# Substitutions in an antibody Fv against a Rhizobium response regulator

The target is a response regulator receiver protein from Rhizobium.

Target sequence: MARILVVEDEPLIRFALADELADEGHVVIECCNVLEAVAALGMNDCIDAVVTDVDMPGGLSGVDLARMLAIVRPSVPVWMTSGRDVDVSEFGETVVFMPKPYDLAALRNGISTRLRANEKLKARTLALVRSRSTSF

Starting Fv: VH: EVQLVQSGAEVKKPGSSVKVSCKASGGTFILDVISWVRQAPGQGLEWMGGIIVLIDYANYAQKFQGRVTITADESTSTAYMELSSLRSEDTAVYYCARNHILGAMFDSWGQGTLVTVSS VL: NFMLTQPHSVSESPGKTVTISCTRSSGSITDSFVYWYQQRPGSAPTTVIYRNDQRPSGVPDRFSGSIDSSSNSASLTISGLKTEDEADYYCQSLLLSNRHTVFGGGTKLTVL

Modelled complex:
Amino acid sequence: MARILVVEDEPLIRFALADELADEGHVVIECCNVLEAVAALGMNDCIDAVVTDVDMPGGLSGVDLARMLAIVRPSVPVWMTSGRDVDVSEFGETVVFMPKPYDLAALRNGISTRLRANEKLKARTLALVRSRSTSF
Amino acid sequence: EVQLVQSGAEVKKPGSSVKVSCKASGGTFILDVISWVRQAPGQGLEWMGGIIVLIDYANYAQKFQGRVTITADESTSTAYMELSSLRSEDTAVYYCARNHILGAMFDSWGQGTLVTVSS
Amino acid sequence: NFMLTQPHSVSESPGKTVTISCTRSSGSITDSFVYWYQQRPGSAPTTVIYRNDQRPSGVPDRFSGSIDSSSNSASLTISGLKTEDEADYYCQSLLLSNRHTVFGGGTKLTVL
Repeated sequence: MARILVVEDEPLIRFALADELADEGHVVIECCNVLEAVAALGMNDCIDAVVTDVDMPGGLSGVDLARMLAIVRPSVPVWMTSGRDVDVSEFGETVVFMPKPYDLAALRNGISTRLRANEKLKARTLALVRSRSTSF
Repeated sequence: EVQLVQSGAEVKKPGSSVKVSCKASGGTFILDVISWVRQAPGQGLEWMGGIIVLIDYANYAQKFQGRVTITADESTSTAYMELSSLRSEDTAVYYCARNHILGAMFDSWGQGTLVTVSS
Repeated sequence: NFMLTQPHSVSESPGKTVTISCTRSSGSITDSFVYWYQQRPGSAPTTVIYRNDQRPSGVPDRFSGSIDSSSNSASLTISGLKTEDEADYYCQSLLLSNRHTVFGGGTKLTVL
């Protein structure tokens, strides 16, 4: 079970994606725009993944959100969806670009695979820190 | 810990504009949201707007939309608020205040700038 | 958009307890965090409660915050009231959809 932020202005697309992820056992936080997403990040200390559309009304894009996340939540993977080509090279491996049309099941599986890999790395890192943290 | 130092008091005539500066130090300016909050004599706190520095996005209270412009200069770690078409009821102390981009707590405040609008 | 309504003034004797309310006009008080500020004359505000009920370092534990969903309100409670607590108090919250900041109208606390 993970906490996933879904940022999509189209209600039917947002609902379908949220349902797909919730059926997998995830907690989904739905947002309609970038400002709402930033507020949700502030109210939720633990967000495990973000799925965002690029082009949304209101003057801010999914690229703006990804740039912010790269600074304030750098370990959180981001899936960016778009109907146009978007250069994501500035983000390295943290951002997965998914051109429309995309397969919801493939997106869900990609998220689950990445989250399992992150949990494995986190468990190794915590074990290493505990072995080095002897006394205070 | 972020410290905010504002420009000095100003006396302005009706119909003119004022630009107040707010210099930040002691933190990482691109992670700040700098808001402007005014307080007329004997009155409460009134949020005018703020700027998300990292993405250069300014957000304004409806009452001030069209009269206020908020900007930031990363190279000098300074935010600015410009209020145009001044009236006597704009006489107030103008504060800048800072919250972290992921928060909403104003954890640092400038000393305030008195703007007096008189004929 | 919503408003936060506070009483204009409250008063109480030293050693007693005072509670200042902050009522949200629309939407739920639980939609976002509530923050409380103290302001003395001639000074900028300082935070006394953040995220509904947390105290910053240096704020006495006689200051506490709470949320009441049934009345759609937040409260600041000051127990063991001291003369130095005499100040103006403001609640503040965020409208999540656009990140607009909303302040309450403020409450003048008098310690008799």

All structures and outcomes here are computed predictions rather than measurements, and real binding may differ.

1. The first variant carries I to T at position H:101, in CDR-H3, and predicted affinity decreases sharply. (H: and L: mark the binder's heavy and light chains, each numbered sequentially; target residues have no prefix.) H:I101 rests against M68 on a target helix, whereas the threonine variant cannot be placed reliably. A smaller, more polar side chain probably covers methionine poorly, and isoleucine stays.

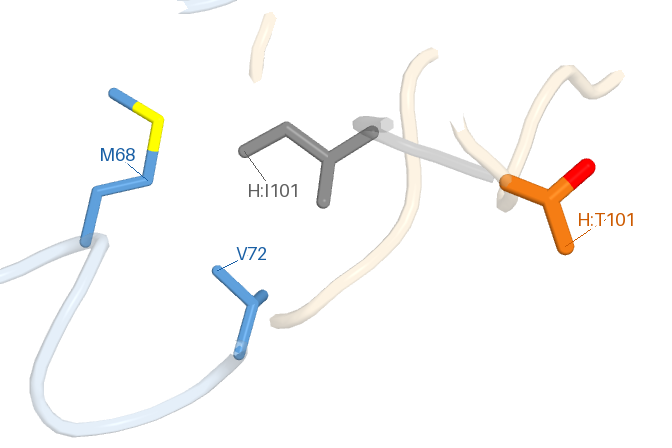
I to T at position H:101, overlaid on the earlier pose near M68 and V72, with the old side chain gray, the new one orange and target residues blue. The close-ups each come from a single predicted structure, whose polar contacts are dashed; only those that persist from model to model count as bonds in the text.

2. With L to W at position H:31, in CDR-H1, the variant scores far below the starting design. The leucine only grazes I71 and V72, and tryptophan leaves the binding arrangement uncertain. Its large ring may not fit here, so leucine remains.

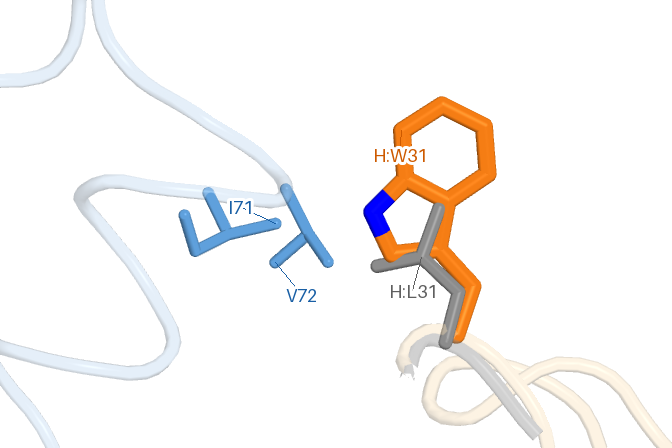
L to W at position H:31, beside target I71 and V72.

3. Substituting S to R at position L:32, in CDR-L1, is expected to hurt. Serine scarcely reaches M43, while arginine lies against it. The added contact may not repay the cost of confining a flexible, charged side chain beside a nonpolar one. Serine is kept.

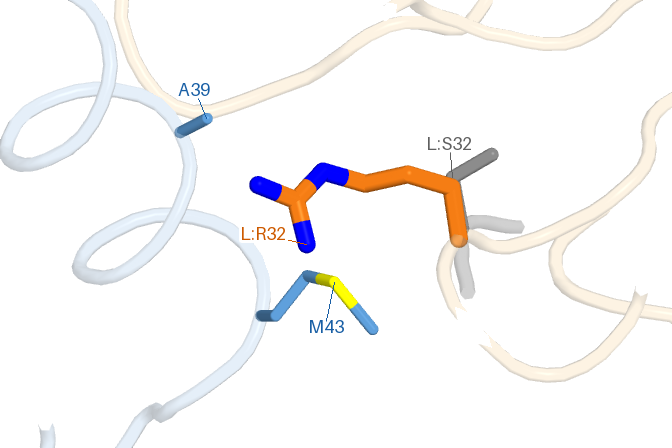
S to R at position L:32, near target A39 and M43.

4. The variant with L to P at position L:96, in CDR-L3, is predicted to bind more tightly and becomes the best design so far. Leucine contacts A39 and M43; proline contacts E36 and A39, and its backbone hydrogen-bonds to that of E36. L:S97 also gains contact with E36, while L:R99 loses V38. The loop appears to settle differently along this helix.

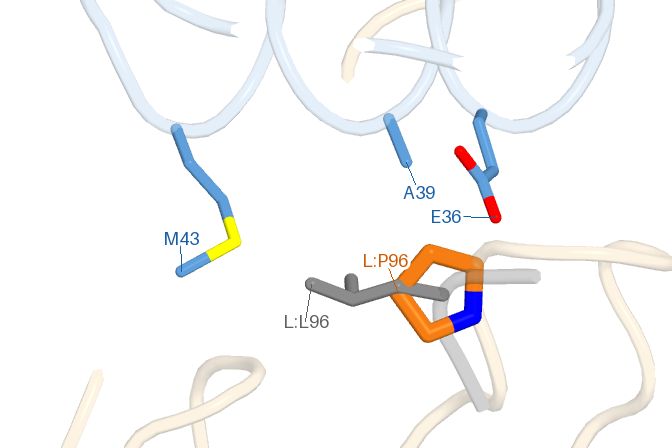
L to P at position L:96, with target E36, A39 and M43.

5. S to R at position L:97 leaves predicted affinity about the same and is not adopted. Both residues sit against E36 and hydrogen-bond to N33 through their backbone, which may explain why the side chain matters little.

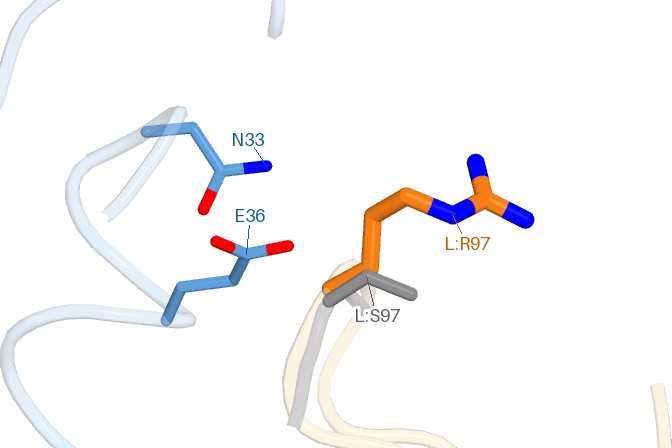
S to R at position L:97, beside target N33 and E36.

6. Changing I to Y at position H:101 ranks far lower than the best design so far. Isoleucine's contact with M68 gives way to a complex with no dependable orientation, so isoleucine stays. With threonine also disfavored, the site seems to require a nonpolar side chain of intermediate size.

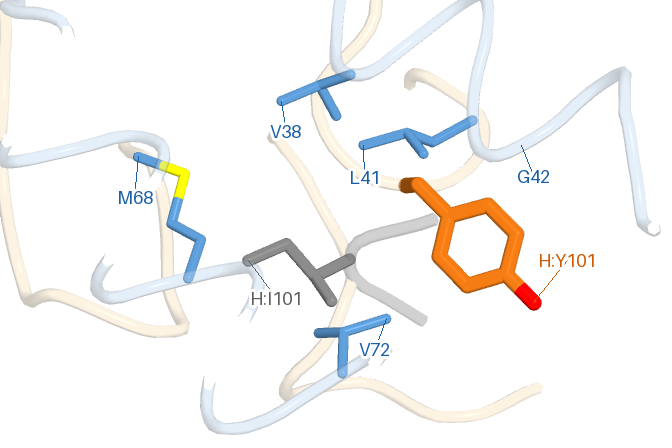
I to Y at position H:101, among target V38, L41, G42, M68 and V72.

7. Y to M at position H:57, in CDR-H2, is expected to hurt greatly and is set aside. Tyrosine lies against L35 and L60, but the methionine variant has no convincing placement. A broad, rigid ring may cover these leucines in a way that a flexible chain cannot.

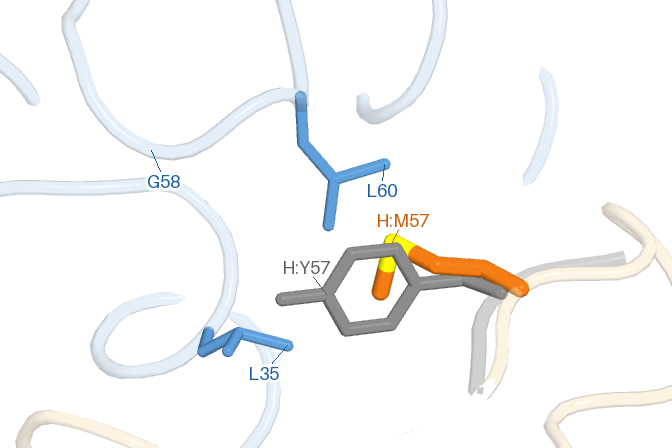
Y to M at position H:57, overlaid on the earlier pose near target L35, G58 and L60.

8. After P to S at position L:96, the variant ranks about level, and proline is retained. Serine only brushes L35, E36 and A39 and lacks the backbone hydrogen bond. L:S97 loses E36, while H:L102 gains R73 and L:R99 regains V38. Since serine does as well as proline, the earlier gain may owe more to removing leucine than to that bond.

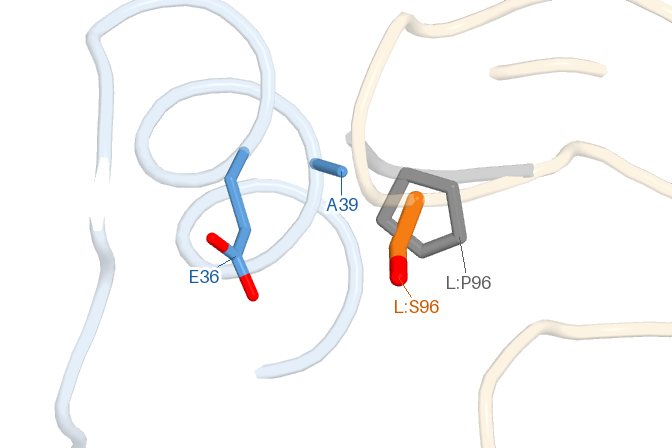
P to S at position L:96, near target E36 and A39.

9. With R to Y at position L:51, in CDR-L2, the Fv is predicted to bind much more weakly. Arginine, salt-bridged to D45 in the starting design, lightly touches G42 and D45 in the best design so far; tyrosine grazes only G42. H:Y57 gains a hydrogen bond to the G58 backbone, but L:P96 loses its E36 hydrogen bond and A39 contact. Lost charge near D45 or a shifted interface could be responsible. Arginine remains.

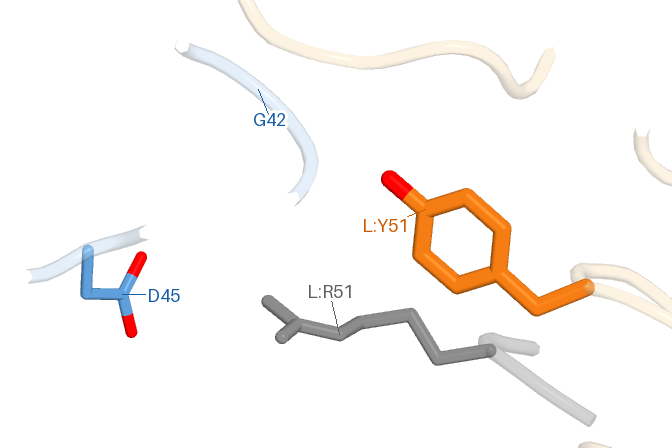
R to Y at position L:51, beside target G42 and D45.

10. N to S at position H:99, in CDR-H3, increases predicted affinity and is carried forward. Neither residue touches the target consistently, so contacts do not explain the gain. An indirect effect on loop shape is possible.

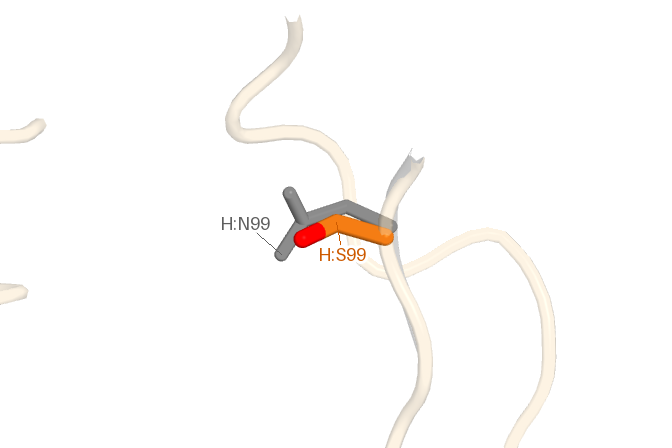
N to S at position H:99, with no target residue close enough to draw.

11. L to F at position H:102, also in CDR-H3, makes little difference to the ranking, and leucine stays. Leucine contacts V72, whereas phenylalanine reaches V38, L41, M68, L69, V72 and R73. L:R99 also picks up V38 as L:S97 loses E36. A wider footprint alone does not ensure higher predicted affinity.

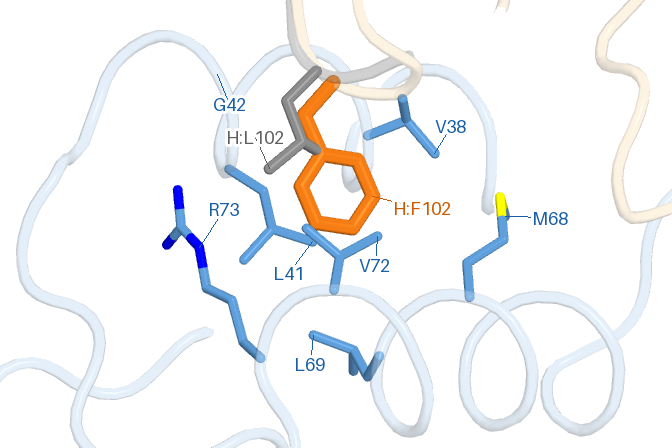
L to F at position H:102, among target V38, L41, G42, M68, L69, V72 and R73.

12. The variant with F to L at position L:33, in CDR-L1, scores alongside the best design so far and is not kept. Either nonpolar side chain meets M43. L:R51 trades its D45 salt bridge, present again in the best design so far, for a hydrogen bond to the G42 backbone, suggesting that the bridge itself is replaceable.

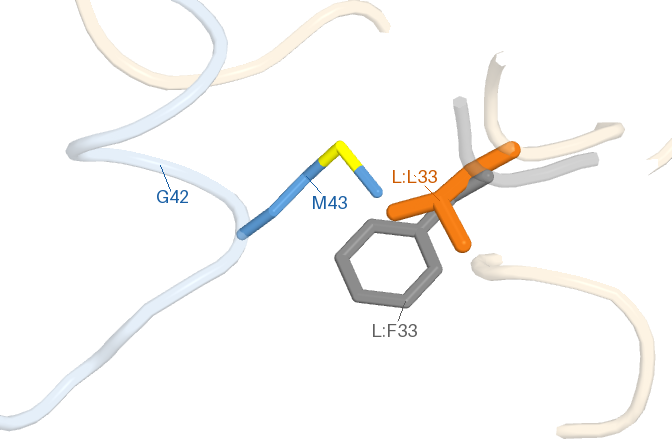
F to L at position L:33, near target G42 and M43.

13. On substituting I to F at position H:55, in CDR-H2, predicted affinity increases greatly. Isoleucine contacts L60 and M68; phenylalanine keeps both and adds V34, V38 and D64. H:L31 also settles against V72, and H:L102 against M68. The ring probably fills a largely hydrophobic hollow between the helices more completely. This becomes the best design so far.

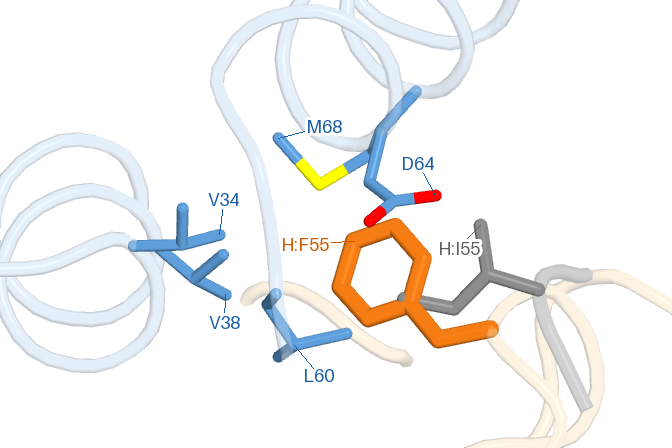
I to F at position H:55, among target V34, V38, L60, D64 and M68.

14. N to D at position L:98, in CDR-L3, is expected to be neutral, and asparagine remains. Both residues merely skim L35, so the new charge probably stays exposed to solvent.

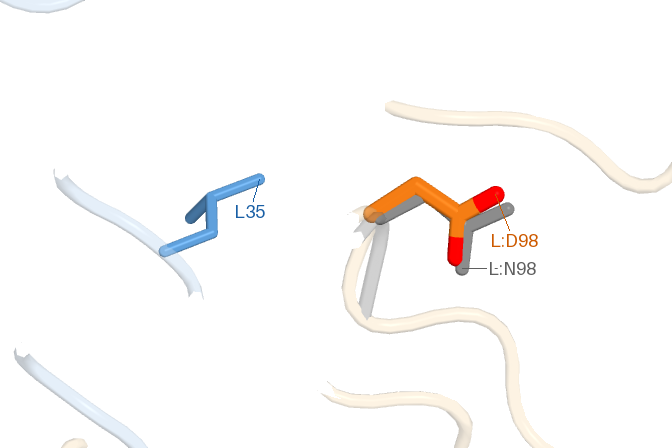
N to D at position L:98, beside target L35.

15. With L to V at position H:102, predicted affinity holds roughly steady. Leucine now contacts L41, M68 and V72; valine keeps only M68, and H:L31 loses V72. Leucine is retained, although the position appears to accept hydrophobic residues of varied size.

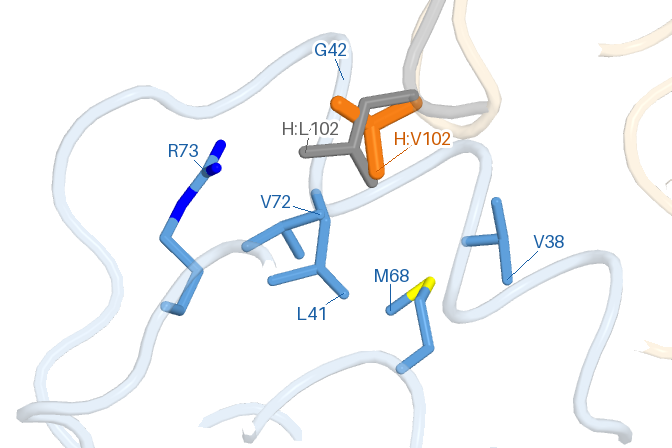
L to V at position H:102, among target V38, L41, G42, M68, V72 and R73.

16. F to Y at position L:33 ranks about the same and is not adopted. Both rings rest on M43, and the added hydroxyl brings no evident new interaction.

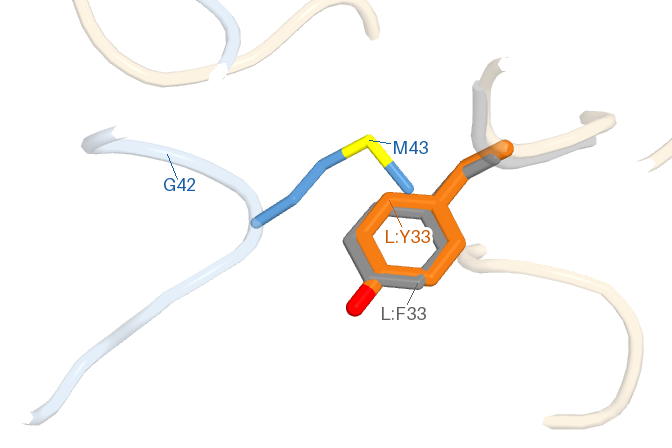
F to Y at position L:33, near target G42 and M43.

The best design overall is variant 13, combining L to P at position L:96, N to S at position H:99 and I to F at position H:55. It ranks far above the start, and its interface is predicted with confidence.

Final Fv: VH: EVQLVQSGAEVKKPGSSVKVSCKASGGTFILDVISWVRQAPGQGLEWMGGIIVLFDYANYAQKFQGRVTITADESTSTAYMELSSLRSEDTAVYYCARSHILGAMFDSWGQGTLVTVSS VL: NFMLTQPHSVSESPGKTVTISCTRSSGSITDSFVYWYQQRPGSAPTTVIYRNDQRPSGVPDRFSGSIDSSSNSASLTISGLKTEDEADYYCQSLLPSNRHTVFGGGTKLTVL

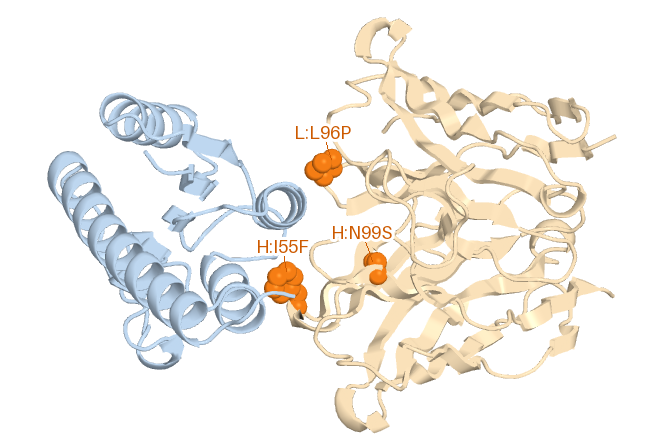
The final complex, with the target pale blue, the binder pale orange and side chains that differ from the start as orange spheres.

The predictions favor a binder that covers the target's hydrophobic helical face, chiefly with heavy-chain loops. They prefer phenylalanine at H:55 among V34, V38, L60 and M68, tyrosine at H:57 over L35 and L60, and a medium-sized aliphatic residue, isoleucine, at H:101 against M68. They also favor serine at H:99, proline or serine at L:96 beside E36 and A39, and arginine over tyrosine at L:51 near D45.

There is more latitude at H:102 and L:33, where the largely nonpolar alternatives rank alike, and at L:97 and L:98, which tolerate the charged residues tried. The predictions argue against threonine or tyrosine at H:101, methionine at H:57, tryptophan at H:31 and arginine at L:32.